# Reworking a minibinder against a Bacteroidota acyl carrier protein

The surface covered by this 67-residue minibinder was a mostly helical patch on an acyl carrier protein from Bacteroidota. Exposed leucine and methionine side chains lay there among polar groups, with lysines along one side.

Target sequence: MEKSEVSEKVSQIIVSVVKHERFEMRDDLTAADVDGWDSLTHMTIISEIEEAFDIKFKLKELNKLKNMGSLIDLIQSKLQ

Starting binder: SNAKIKEMVKKYKNPYDIYDYVMGLPTKEERKKTAKEIKKLVEEMEGERGKILKKFAEKLVEEVEED

Structure prediction before any mutation:
């Protein structure tokens, strides 16, 4: 699956959880940049990503995430 | 240890701090015991926070078992 397709699906999941579109998908985007993205909604977003892509994340991997770019890279690594 | 774990689960807004605490314990046996205690504590939690922490605790137990 192409990086742009993964990015678009992730964007739609974030919107569905935080209920707004006031952010831009870019590699250096962090949760702090997105209103409504806190520790609670973060785990909801992760869970919905796991369902949408039929993948599973380890907490070790999630704890190492730095930004949107690292999240998308992690998703792509699980889709191989 | 139980009182500290209960306070961490109750007060923490970021479950990754719980992960760091557990994985920082010195032995695999302590990590496994503490992870199972956390899972037991979250089983009684309700609401959206409870649902999320239960999923987190399941991942935590699996990872300490793999370790």
């Amino acid at each position: 699956m192409e990086k742009s397709e993964v990015s678009e699906k992730v964007s739609q999941i974030i919107v569905s959880v935080v209920k707004h579109e006031r952010f831009e998908m870019r590699d250096d985007l962090t949760a702090a940049d997105v209103d409504g993205w806190d520790s609670l909604t973060h785990m909801t977003i992760i869970s919905e990503i796991e369902e949408a892509f039929d993948i599973k994340f380890k907490l070790k991997e999630l704890n190492k995430l730095k930004n949107m770019g690292s999240l998308i890279d992690l998703i792509q690594s699980k889709l191989q | 240890s139980n009182a500290k774990i209960k306070e961490m689960v109750k007060k923490y807004k970021n479950p990754y701090d719980i992960y760091d605490y557990v994985m920082g314990l010195p032995t695999k046996e302590e990590r496994k015991k503490t992870a199972k205690e956390i899972k037991k504590l979250v089983e009684e939690m309700e609401g959206e926070r409870g649902k999320i922490l239960k999923k987190f605790a399941e991942k935590l137990v699996e990872e300490v078992e793999e370790d």

At the start, the binder's second helix placed P15, Y16, Y19 and D20 at the interface. Its fourth helix ran from R49 and I52, beside target L40, to E63 and E66, beside target K58. Below, residues belong to the binder unless labelled as the target's.

Every structure and effect described here came from a computational prediction, not a measurement.

## K13→T + I52→F + E63→R

When these changes were applied to the starting design, predicted binding went down sharply, and the mutant had no reliable placement. K13 had made a backbone hydrogen bond to target S39, I52 had covered target L40 and M43, and E63 had hydrogen-bonded to the backbone of target L59 and K60. Arginine cannot accept such bonds and brings positive charge near lysines, making it a plausible contributor.

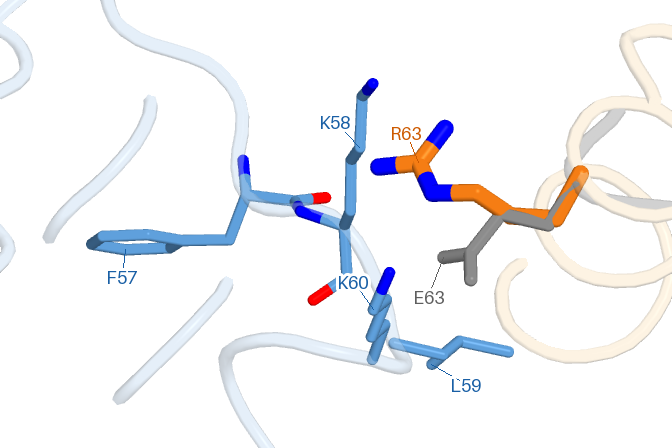
E63→R laid onto the earlier design's pose, with the old side chain gray, the new one orange, and target F57, K58, L59 and K60 blue. Each close-up shows one of several predicted models, with close polar atoms joined by dashes; the text goes by what most predictions agree on, which may be fewer bonds.

## Y16→E + Y19→W

Following this pair, the target was predicted to be bound less well than by the starting design. Y16 had hydrogen-bonded to target H42 and rested against target L62 and N63, whereas glutamate found no lasting partner. W19 still met target L59 and N63 but missed target K60, and D20 lost its hydrogen bond to target N63. A new salt bridge from E62 to target K56 apparently did not compensate.

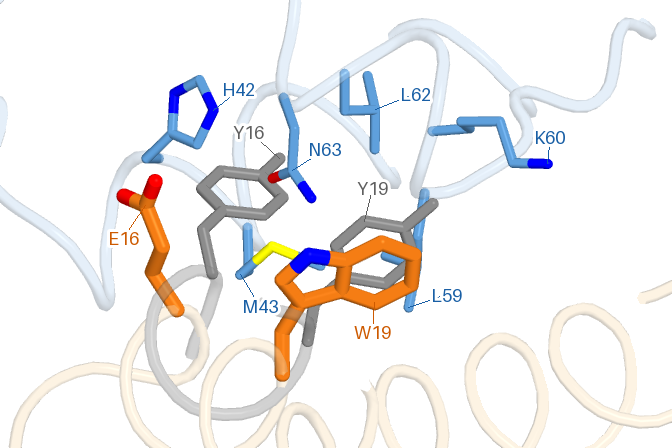
Y16→E + Y19→W beside target H42, M43, L59, K60, L62 and N63.

## E48→V + R49→E

Given these changes, modelled binding stayed about level, and the starting design was retained. E48 had only grazed target L40 and T44, and valine made no consistent contact. E49 lay against target L40 as arginine had, suggesting that this contact relied more on the side chain's carbon stem than on its charge.

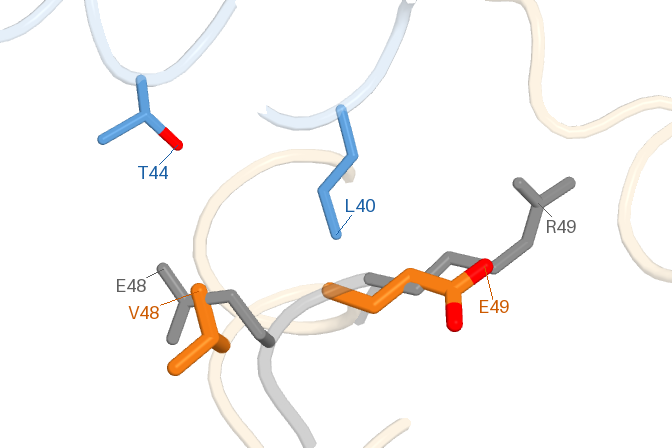
E48→V + R49→E beside target L40 and T44.

## D20→T + F56→R

The bottom line on this mutant was much poorer predicted binding. D20 had hydrogen-bonded to target N63 and F56 had leaned on target L59, but their replacements could not be placed with confidence. Setting a charge against leucine was probably costly, though the threonine may also have mattered.

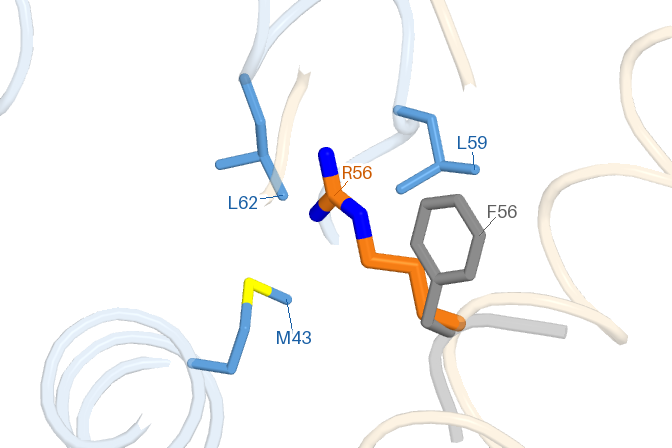
F56→R with target M43, L59 and L62.

## F56→M + E63→V

The computed effect on target engagement was a large reduction, leaving no dependable binding geometry. Both original residues had touched target L59. Methionine preserved hydrophobic character, but valine could not reproduce glutamate's hydrogen bonds to the target backbone, which seemed the likelier problem.

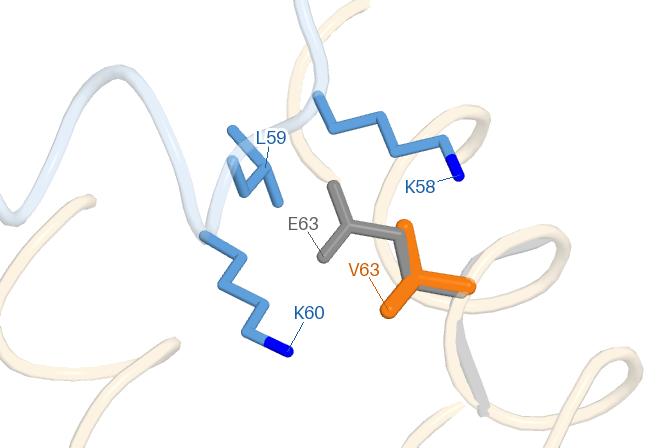
E63→V laid onto the earlier design's pose, near target K58, L59 and K60.

## R49→I + E63→V

With these changes made, the binder was expected to bind far worse, and its position became uncertain. R49 had rested on target L40, a contact that glutamate had earlier preserved. That tolerance pointed suspicion toward the removal of E63's backbone bonds, without clearing the branched isoleucine.

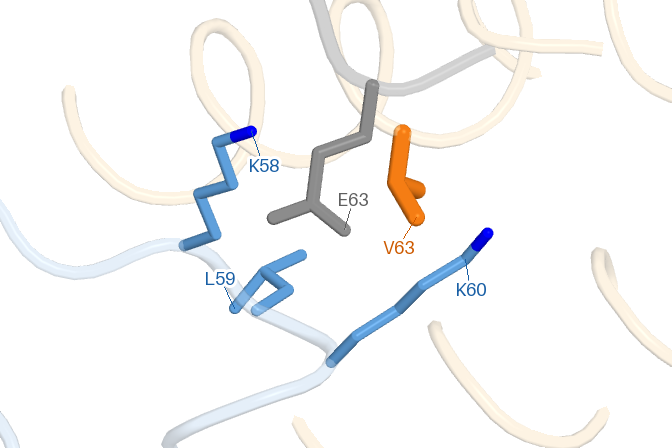
E63→V beside target K58, L59 and K60.

## Y19→M + K55→T + L60→F

When this trio was applied, predicted binding fell steeply, and no trustworthy arrangement emerged. Y19 and L60 had both pressed against target L59, while K55 had hydrogen-bonded to target S47. Removing one ring and adding another may have distorted the fit around that leucine, even though the replacements there were hydrophobic.

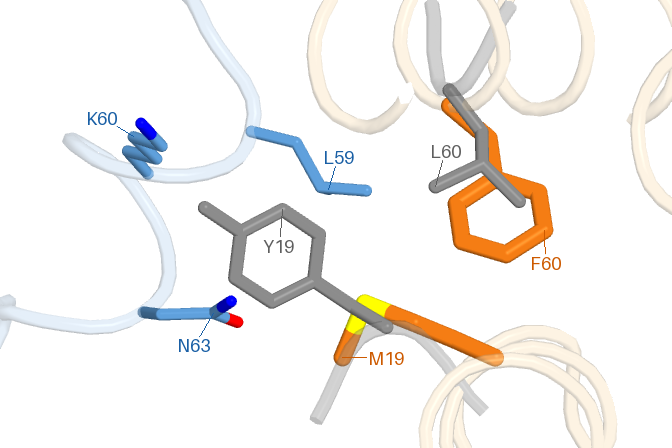
Y19→M + L60→F near target L59, K60 and N63.

## D20→F + R49→Y + F56→S

Following these changes, the target was predicted to be held far more weakly, with no clear docking position. The original residues had met target N63, L40 and L59, respectively. Phenylalanine cannot replace aspartate's hydrogen bond, and serine offers little surface to a leucine, so either could have contributed.

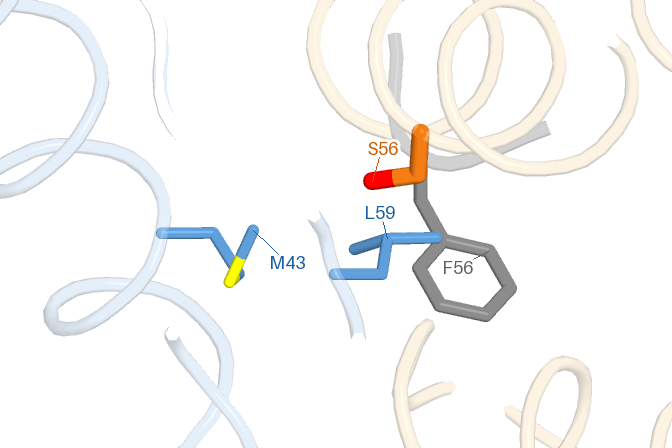
F56→S with target M43 and L59.

## F56→Y + E63→R

Given this pair, modelled binding dropped heavily, and the new contacts could not be assigned. Tyrosine added a hydroxyl to a ring that had lain against target L59, while arginine again replaced the acid bonded to the target backbone. Both were plausible liabilities. The starting binder remained the best design so far.

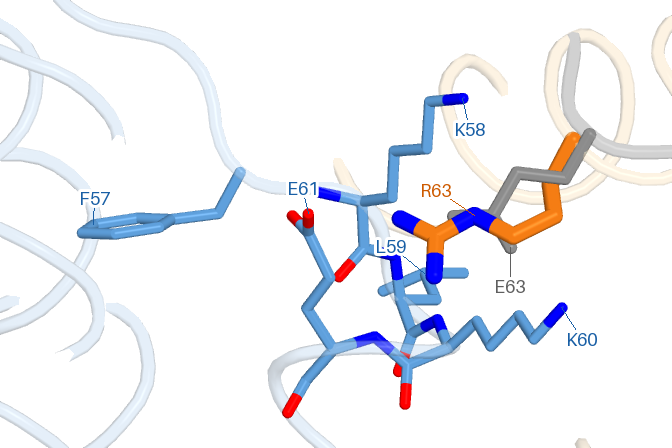
E63→R laid onto the earlier design's pose, near target F57, K58, L59, K60 and E61.

## P15→L + D20→N + K55→L

The verdict on this mutant was improved predicted binding, and it became the best design so far. L15 touched target M43 as proline had, and N20 kept the hydrogen bond to target N63, showing that this bond needed no charge. L55 exchanged lysine's hydrogen bond to target S47 for glancing contact with target M43 and S47, while Y19 slipped off target N63. More hydrophobic surface near the methionine may have helped, but the contacts did not clearly explain the gain.

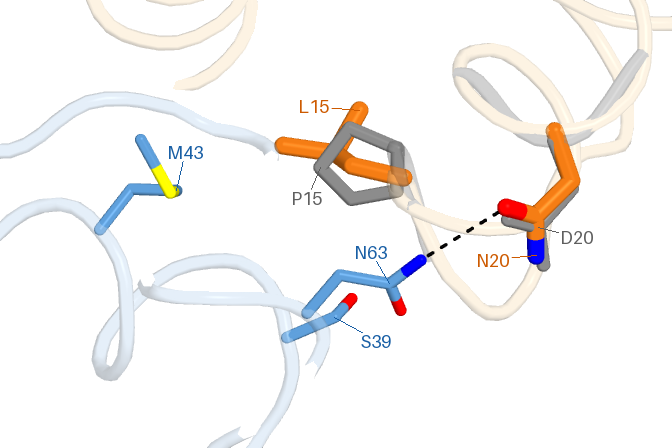
P15→L + D20→N with target S39, M43 and N63.

## I52→A + F56→L

The computed effect on engagement was an improvement over the best design so far, and both changes were carried forward. A52 still met target L40 and M43 but gave up isoleucine's contact with target T44. L56 stayed against target L59, and L15 shifted from target M43 to target L40. Smaller nonpolar side chains may have let the helices settle more comfortably, although neither change was tested alone.

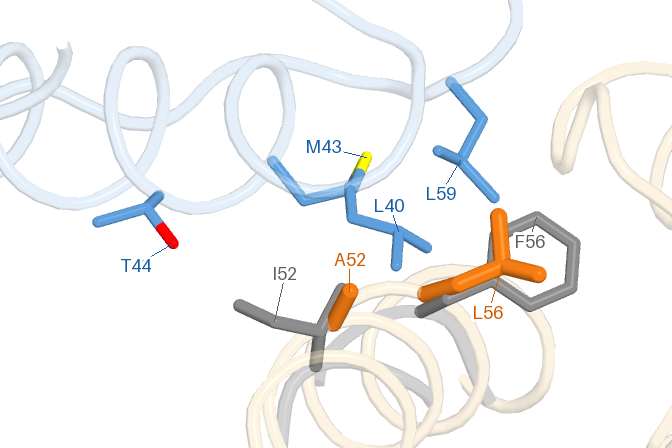
I52→A + F56→L beside target L40, M43, T44 and L59.

## Y19→L + E63→D

With this pair made, the binder was expected to bind worse, so the mutant was set aside. Y19 had been spanning target L59, K60 and N63, whereas leucine reached only target L59. D63 formed a salt bridge with target K60 but lost glutamate's backbone hydrogen bonds, probably because it was shorter. The bonds from Y16 to target H42 and from N20 to target N63 also disappeared. New contacts, including a salt bridge from K51 to target E48, were apparently insufficient.

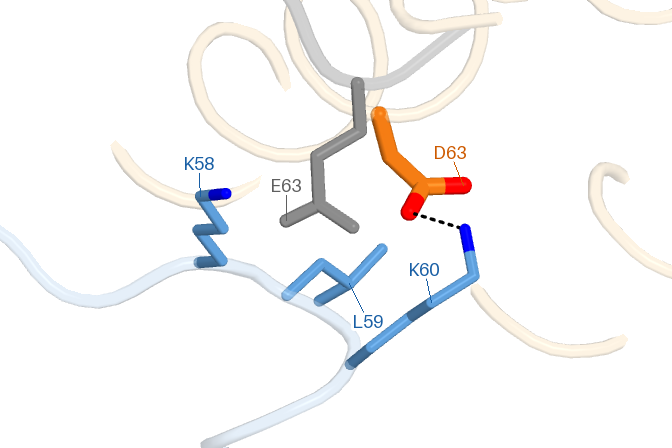
E63→D near target K58, L59 and K60.

## Y12→V + E29→A + K59→P

When these changes were applied, predicted binding went up, and this mutant became the best design so far. Positions 12 and 29 had no persistent target contact before or after. P59 stayed against target L59 but gave up lysine's salt bridge to target E50 and its hydrogen bond to the backbone of target F57. The contacts did not account for the gain. Proline often bends or breaks helices and might have reshaped this one, but the other changes could have acted indirectly.

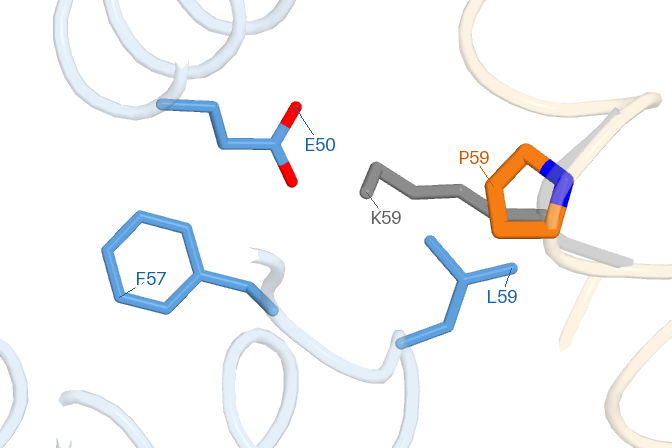
K59→P with target E50, F57 and L59.

## Y19→W + A52→Y

Following this pair, the target was predicted to be bound far less well than by the best design so far, and the complex had no settled arrangement. A52 had fitted against target L40 and M43, where tyrosine may have been too bulky. Tryptophan, already part of a weaker mutant, may also have disturbed Y19's site at target L59, K60 and N63.

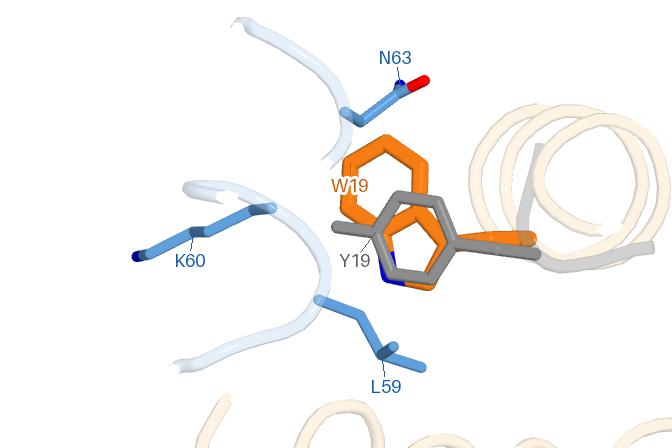
Y19→W beside target L59, K60 and N63.

## R49→Q + A52→G + E63→S

Given this trio, modelled binding dropped sharply, with no credible placement. R49 and A52 had both touched target L40. Glycine removed alanine's methyl group and tends to loosen helices, while serine was probably too short to reach the target backbone as E63 had.

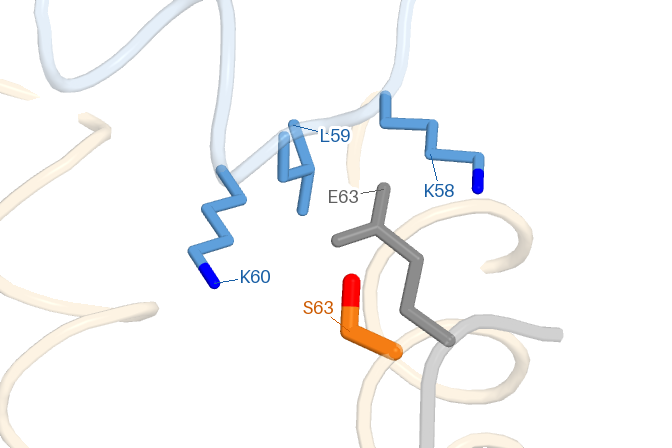
E63→S near target K58, L59 and K60.

## Y16→H + L55→M + E66→D

The bottom line here was far poorer predicted binding, with the geometry left unresolved. Y16 had hydrogen-bonded to target H42, L55 had covered target M43 and S47, and E66 had formed a salt bridge with target K58. Although the changes looked conservative, histidine and aspartate both shortened the reach toward a partner, which may have mattered.

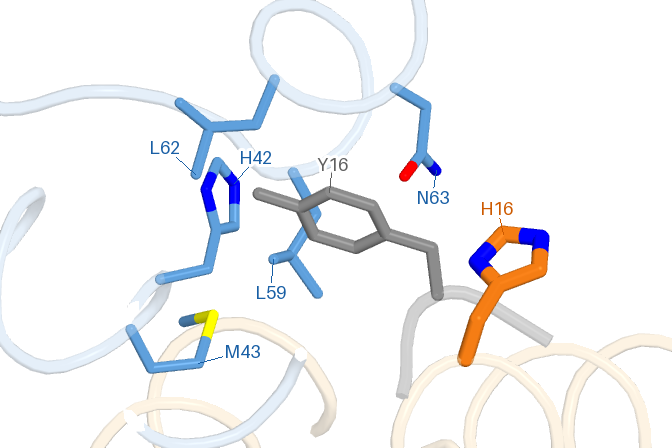
Y16→H among target H42, M43, L59, L62 and N63.

## L15→E + L56→F

The computed effect on engagement was a large reduction, and neither change was kept. L15 had touched target L40 and made a backbone hydrogen bond to target S39, whereas glutamate merely rested against that serine. F56 retained target L59 but lacked leucine's contact with target M43, which A52 also lost. A charge beside the hydrophobic patch and the returning ring may together have unseated the helices.

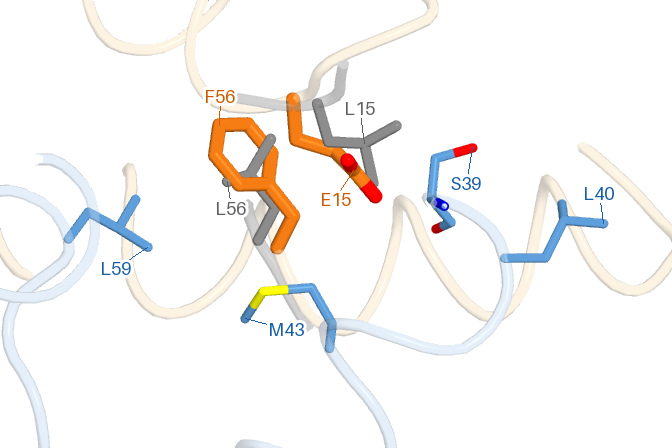
L15→E + L56→F with target S39, L40, M43 and L59.

## The final design

The best design overall carried Y12→V + P15→L + D20→N + E29→A + I52→A + K55→L + F56→L + K59→P. It was predicted to bind far better than the start, with a confidently modelled interface.

Final sequence: SNAKIKEMVKKVKNLYDIYNYVMGLPTKAERKKTAKEIKKLVEEMEGERGKALKLLAEPLVEEVEED

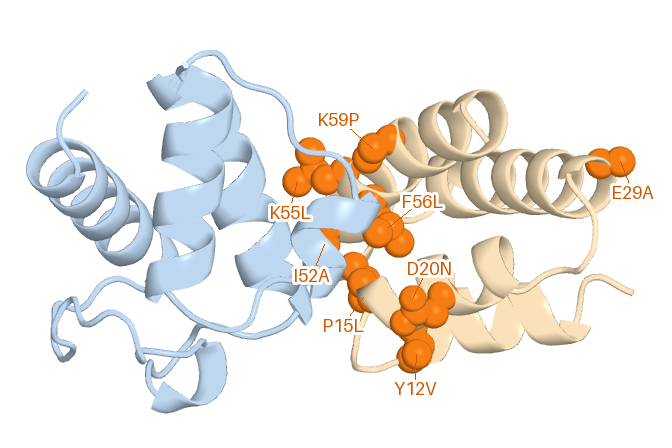
The whole final complex, with the target pale blue, the binder pale orange, and side chains that differ from the start as orange spheres.

## What this target wanted from a binder

The predictions favored modestly sized nonpolar side chains over target L40, M43 and L59: leucine at binder positions 15, 55, 56 and 60, alanine at 52, and proline at 59. Around these, they favored polar groups with suitable reach. Y16 hydrogen-bonded to target H42, N20 to target N63, and E63 to the backbone of target L59 and K60. Y19 spanned target L59, K60 and N63, and E66 paired with target K58.

Every mutant that replaced Y16, Y19 or E63 was predicted to bind worse. The predictions also disfavored mutants with an acid at 15, tyrosine or glycine at 52, or a charged or polar side chain at 56, while a charge reversal at 49 appeared tolerable. Because changes always came in groups, these preferences for individual positions remained inferences.